# Minibinder design against a Pseudomonadota enoyl-CoA hydratase/isomerase

Target sequence: MRALANATVTIVAAVNGKAVGIGTTMLLHCDHVLLADDAQLITPFVNLALVPEAASSYLLPLTIGHVKAFEMFALGDPVDAATAVSWGVANRVVPAATLREEAQHVAERFASKPVGSLTAMKRLMRDAARITDQVNSERFIFRKRLKSAEAKEAFAAFADKRKPDFTKISG

Starting minibinder: MSRIEREHREAVEVLERFLEIVERHPEVDRVVAYVEPGEPRPGFRVPDFIFEIDYTEAYRREVEELDRRTGRVRRLD

Predicted complex (target, then binder):
């Protein structure tokens, strides 16, 4: 995650279909995000008895506020493209058929700007040290959650294609 | 280690390695990352997408080697 936190190159993301886990959390490190009209953002961490990753536990509340971030993480329900734009996670919804063309076009617009200024501006906008600290905190907790009784149930239920039952498990 | 955790770790590694390549080449002025659902595999949901990463002409050989090794990085024409 260090390269992602420290990246000063302009990154344009183009999302088609479902973006699950890192496919969603990496968007918080991108500078421009286009979503196809069928795109869905899915953060399944809590449903797997895990925790968010890629500093998303810091960046998502910073972007959309605590109550929406909590709901998105805790429930793991898909966020559709229009909602993601309205929340400020993405810039535009575009037709899937033109997604790649639109992504290339906007990337070319950024590339026509002074690269030294874009780099310096991104450094000012991104607190890479704070982001890195959050990744380390998440990783420590994530490793503990992987060994939890709840994670064992969540993964077993997934493998068995059944709903997990956490009501008789103490963490 | 679960298959879900392995697929997730691989996806993160590809992204990180690609950005490390880009960092060593200051002539690269943009990156386009295409995020798409991955090919269906039994028992996997977390990495159910494929990274497609677009770049300028910089680092062609290094990026192509990463793609050959992982199958997760593409240059778009």
């Amino acid at each position: 995650m260090r390269a992602l936190a420290n990246a000063t190159v302009t990154i344009v993301a183009a999302v088609n279909g479902k973006a699950v886990g890192i496919g969603t959390t990496m968007l918080l490190h991108c500078d421009h995000v286009l979503l196809a009209d069928d795109a869905q953002l899915i953060t399944p961490f809590v449903n797997l008895a895990l925790v968010p990753e890629a500093a998303s536990s810091y960046l998502l509340p910073l972007t959309i506020g605590h109550v929406k971030a909590f709901e998105m993480f805790a429930l793991g329900d898909p966020v559709d493209a229009a909602t993601a734009v309205s929340w400020g996670v993405a810039n535009r919804v575009v037709p899937a058929a033109t997604l790649r063309e639109e992504a290339q076009h906007v990337a070319e617009r950024f590339a026509s700007k002074p690269v030294g200024s874009l780099t310096a501006m991104k450094r000012l906008m991104r607190d890479a040290a704070r982001i890195t600290d959050q990744v380390n905190s998440e990783r420590f907790i994530f490793r503990k959650r992987l060994k939890s009784a709840e994670a064992k149930e969540a993964f077993a239920a997934f493998a068995d294609k059944r709903k997990p039952d956490f009501t008789k498990i103490s963490g | 280690m679960s298959r879900i955790e392995r697929e997730h770790r691989e996806a993160v590694e590809v992204l990180e390695r690609f950005l490390e390549i880009v960092e060593r080449h200051p002539e690269v002025d943009r990156v386009v990352a295409y995020v798409e659902p991955g090919e269906p595999r039994p028992g996997f949901r977390v990495p159910d997408f494929i990274f497609e990463i677009d770049y300028t002409e910089a680092y062609r050989r290094e990026v192509e080697e990463l793609d050959r090794r992982t199958g997760r990085v593409r240059r778009l024409d």

All structures and binding effects described here are predicted by computation rather than measured in a laboratory.

## 1. V35P

With V35P, computed binding drops sharply and the complex has no reliable pose. In the starting design, the initial template, V35 lies in the binder's first strand. It forms backbone hydrogen bonds with target A14 and N16 and rests against V15, G23 and M26. Proline lacks an amide hydrogen and restricts the backbone, so it probably disrupts this strand pairing.

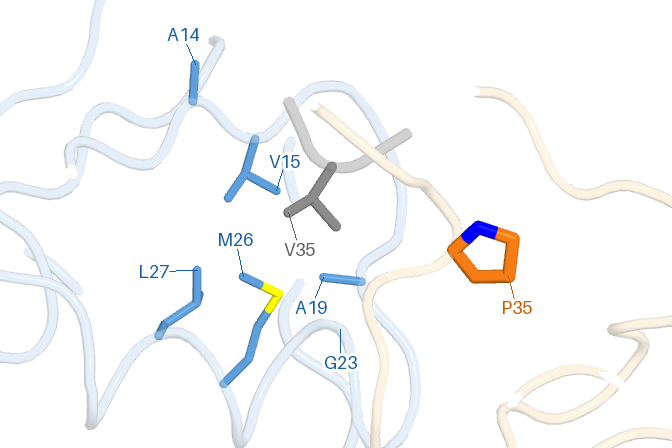
V35P laid onto the template's pose near target A14, V15 and M26, with the old side chain gray, the new one orange and target residues blue. These views use one predicted model apiece and draw its polar contacts as dashes; the text goes by what most predictions agree on, which may be fewer bonds.

## 2. V35K

Predicted binding is weaker for V35K, and the model cannot place the candidate with confidence. Lysine can still make backbone hydrogen bonds, so the likely trouble is a long, charged side chain where valine fits against nonpolar target V15 and M26.

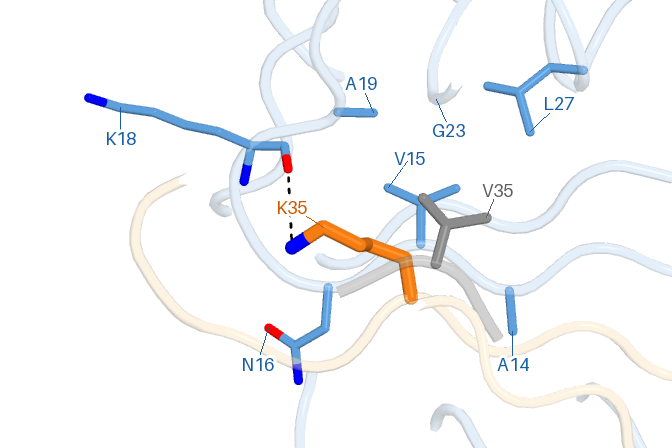
V35K beside target A14, V15, N16 and G23.

## 3. E16L

The E16L candidate is far less likely to bind, by the model, and its pose is uncertain. E16, in the binder's first helix, hydrogen-bonds to the backbone of target M1 through L4, where a helix begins. A carboxylate suits the free amide groups at a helix's start, and leucine cannot provide such a cap.

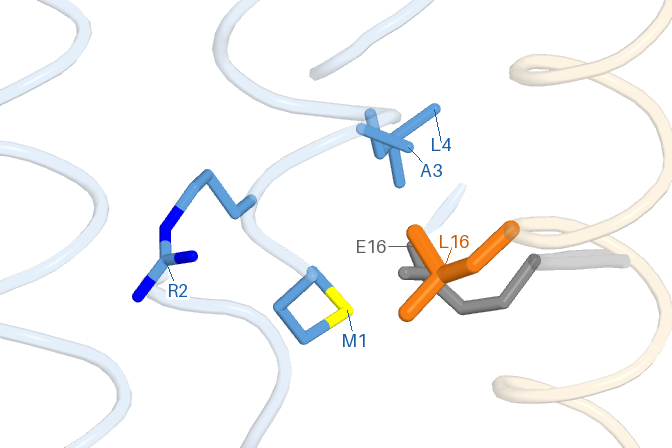
E16L beside target M1, R2, A3 and L4.

## 4. Y34A

Y34A makes the modelled interface deteriorate severely, leaving no dependable pose. From the binder's first strand, Y34 lies against target A14 and R100 and hydrogen-bonds to Q104. Alanine removes the ring and hydroxyl together, so their contributions cannot be separated.

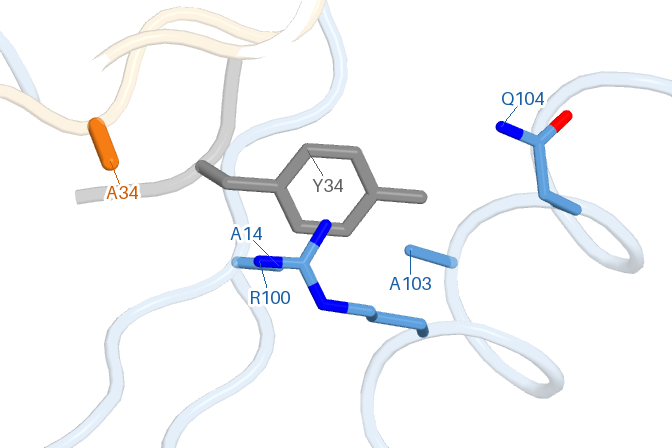
Y34A laid onto the template's pose, with target A14, R100, A103 and Q104.

## 5. L76D

Computed binding goes down with L76D, and no convincing pose emerges. L76, in the binder's terminal loop, touches target R100. Aspartate might seem a natural partner for arginine, but binder E36 and E52 already form salt bridges with it. Another acid may crowd them while giving up leucine's nonpolar contact.

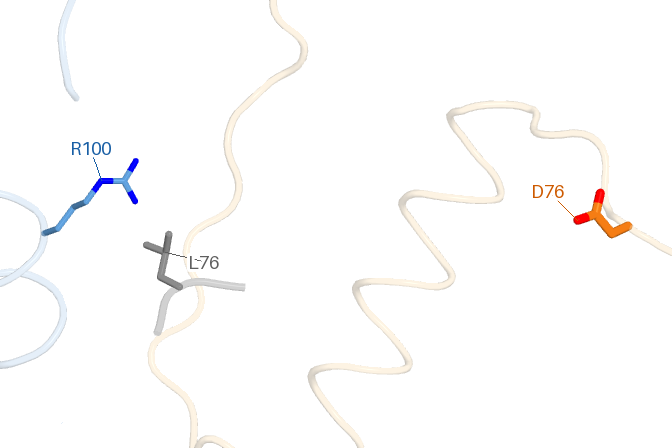
L76D laid onto the template's pose beside target R100.

## 6. A33P

For A33P, predicted binding is much weaker, with no trustworthy arrangement of the chains. Binder A33 pairs through its backbone with target V12 and A14. As at position 35, proline removes a hydrogen-bond donor and probably distorts the pairing.

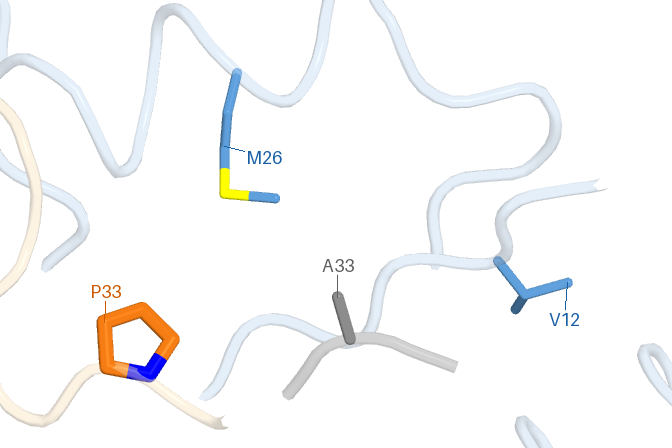
A33P laid onto the template's pose near target V12 and M26.

## 7. A11E/F49E

The modelled interface deteriorates with A11E/F49E. Binder A11, in the first helix, and F49, in the second strand, each graze target I22. Afterward the pose shifts: E11 has no consistent target contact and E49 only brushes Q104. Binder H8 gains a hydrogen bond to the backbone of target V20, and binder L19 reaches target I11, without compensating. Charge near the nonpolar I22 may be unfavorable, but neither edit is tested alone.

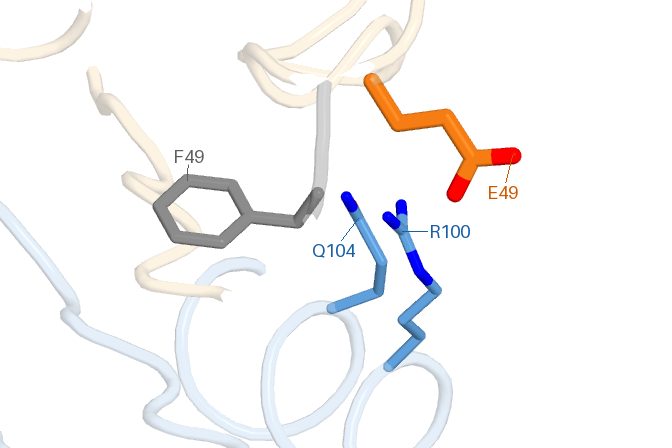
F49E near target R100 and Q104, with the old binder laid onto the new pose.

## 8. I4F

I4F raises computed binding and becomes the template. In the binder's first helix, I4 touches target F158, whereas F4 settles against L48 and F155. The larger aromatic side chain plausibly fills this hydrophobic patch better. Binder H8 also gains a hydrogen bond to the backbone of target I22.

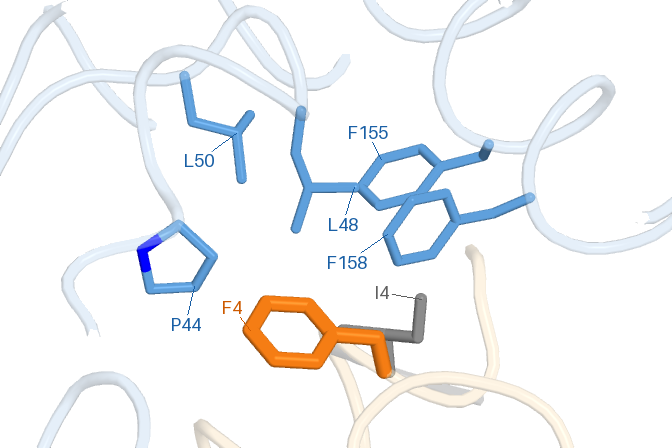
I4F among target P44, L48, L50, F155 and F158.

## 9. V31A

By the model, V31A is less likely to bind than the template. Binder position 31 keeps its strand pairing with target T10 and V12 but loses its side-chain contacts with V9 and I11. The bond from binder H8 to target I22 also disappears. The strand appears to need nonpolar bulk here as well as backbone pairing.

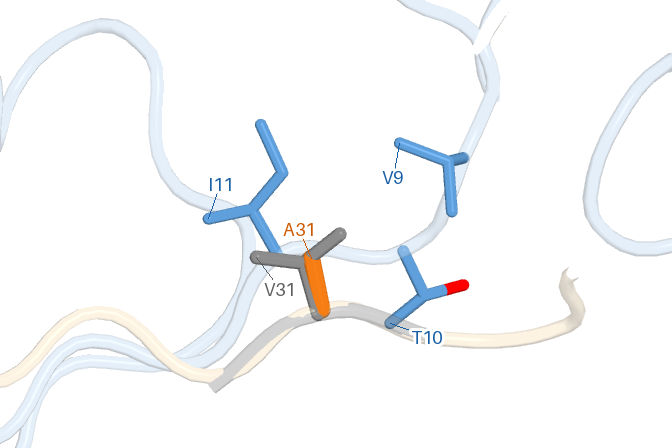
V31A beside target V9, T10 and I11.

## 10. V12A/A33I

Predicted binding is stronger with V12A/A33I, and both edits carry forward. In the binder's first helix, A12 keeps valine's contact with target I22 but gives up M1. Binder I33 preserves the backbone pairing and adds packing against target I11 and M26. Elsewhere, binder D29 reaches target V115, while binder F44 loses target L48. Isoleucine suits both a strand and these nonpolar neighbors, though the gain cannot be assigned to either edit alone.

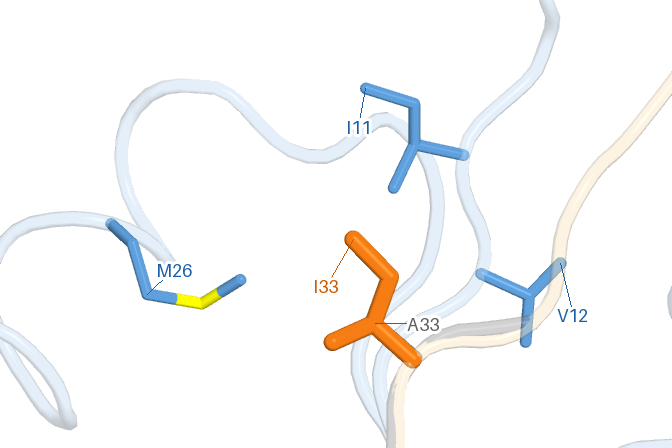
A33I beside target I11, V12 and M26.

## 11. A12L

A12L leaves computed binding about the same, so the template keeps alanine. Leucine retains target I22 and restores contact with M1, while binder D29 and R30 pick up target A111 and A107, respectively. These additions bring no clear benefit, suggesting that binder position 12 tolerates nonpolar side chains of different sizes.

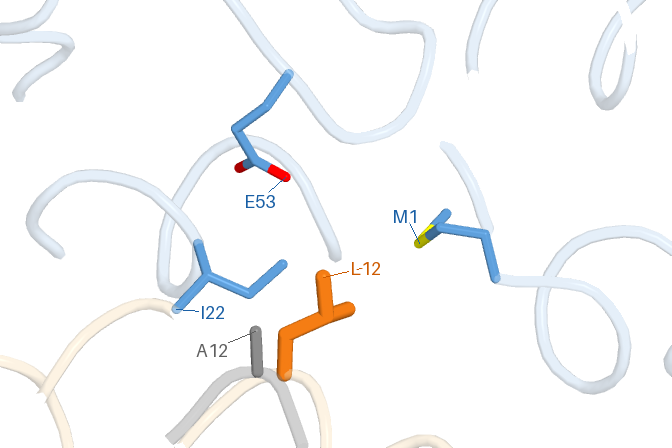
A12L near target M1, I22 and E53.

## 12. E16K

E16K weakens predicted binding. Glutamate's hydrogen bonds to the backbone of target R2, A3 and L4 vanish, and lysine only skims M1 and A3. Binder R30 gains contact with target A107, but binder R74 comes close to the similarly charged target R100. Neither lysine nor leucine can accept the capping hydrogen bonds, which may explain both results at position 16.

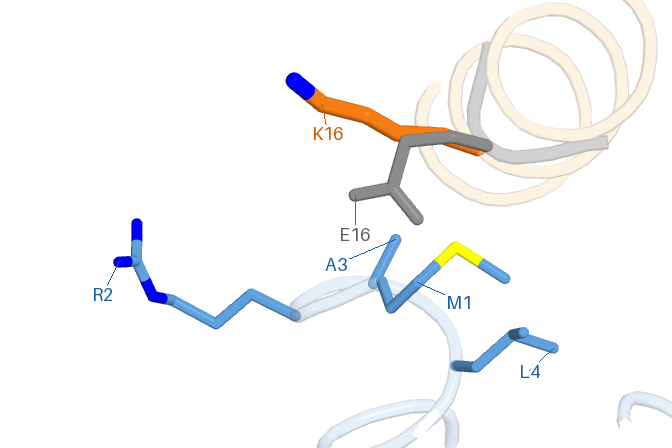
E16K beside target M1, R2, A3 and L4.

## 13. H8N

The modelled interface improves with H8N, making this candidate the template. In the binder's first helix, N8 keeps histidine's packing against target I22 and the bond to its backbone. It gives up target G21 and hydrogen-bonds to E53, as H8 does in the starting design. Binder F4 gains contacts with target G21, P44 and F45, so the smaller amide may satisfy the polar groups while letting the ring settle further in.

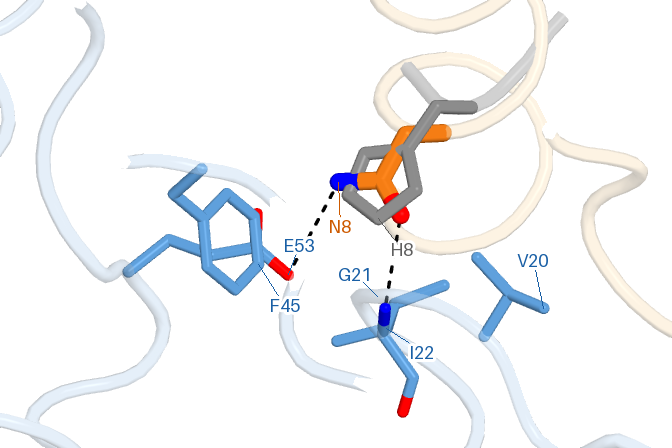
H8N among target V20, G21, I22, F45 and E53.

## 14. V22M/R30K

Computed binding falls for V22M/R30K. In the binder's first helix, V22 touches target V9, but M22 finds no stable partner. In the first strand, K30 keeps arginine's contacts with target A107 and A111 but loses T10, while binder D29 gains A111. Either lost contact could explain the decline.

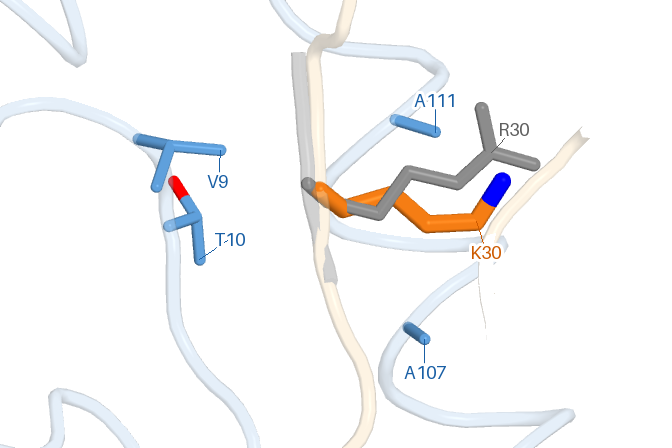
R30K near target V9, T10, A107 and A111.

## 15. V35P

On the current template, V35P again makes binding far less likely, by the model, and leaves the pose unresolved. Here too, valine pairs with target A14 and N16 and packs against V15, G23 and M26. The gains elsewhere apparently cannot offset a broken strand pairing.

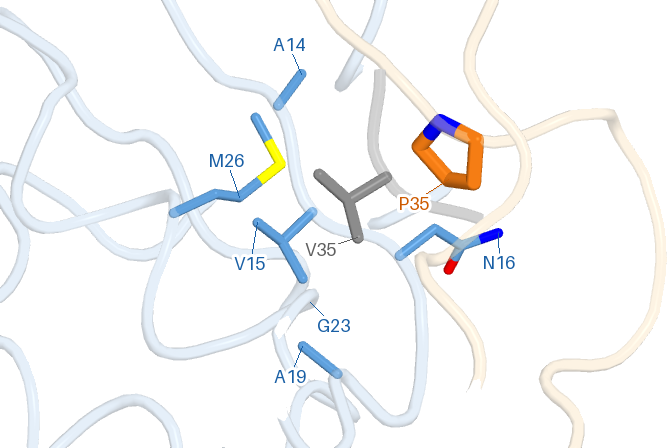
V35P beside target A14, V15, N16, G23 and M26.

## 16. I50Q

Predicted binding is essentially unchanged by I50Q, and the template stays as it is. I50, in the binder's second strand, has no lasting target contact. Glutamine adds a hydrogen bond to target R100, while binder Y34 loses contact with target A103. The changes may cancel, or the new bond may be worth little in competition with water.

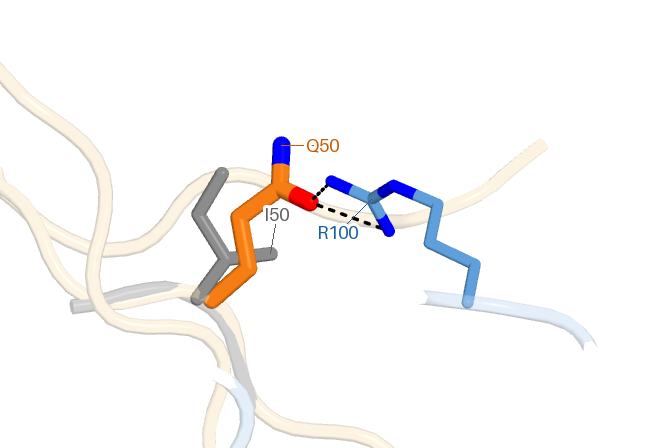
I50Q beside target R100.

## The final design and what the target wants

The best design is candidate 13, which carries I4F/H8N/V12A/A33I. Its predicted binding is much stronger than the starting design's, and its interface is modelled with confidence.

Final sequence: MSRFERENREAAEVLERFLEIVERHPEVDRVVIYVEPGEPRPGFRVPDFIFEIDYTEAYRREVEELDRRTGRVRRLD

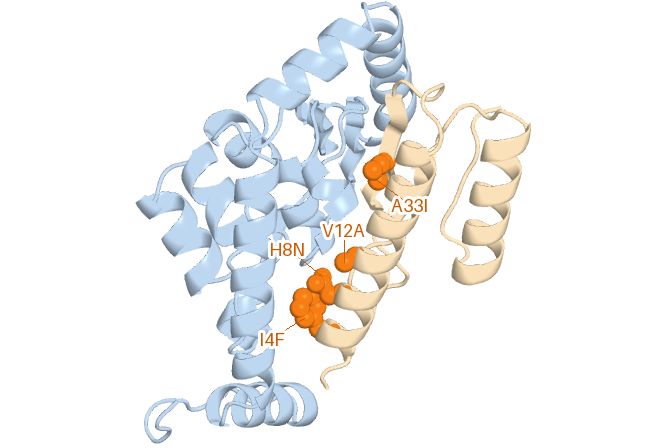
The final complex, with the target pale blue, the binder pale orange and side chains that differ from the start as orange spheres.

The predictions favor a binder strand that pairs with target T10 through N16. Branched, nonpolar residues suit its positions 31, 33 and 35, facing target V9, I11, V15 and M26, although the benefit of I33 is seen only together with V12A. Binder position 34 favors tyrosine over alanine against target A14 and R100.

In the binder's first helix, the model prefers an aromatic ring at 4 for the patch around target P44, F45 and L48, and asparagine at 8 for target E53 and the I22 backbone. Glutamate is favored at 16 to cap the helix beginning at target R2. Position 12 accepts alanine or leucine.

The predictions argue against proline in the paired strand, lysine at binder position 35, alanine at 31 or 34, and loss of the acid at 16. The paired edits A11E/F49E and V22M/R30K are also disfavored. Extra polar partners for target R100 bring no computed gain: glutamine at binder position 50 is neutral, and aspartate at 76 does worse than leucine.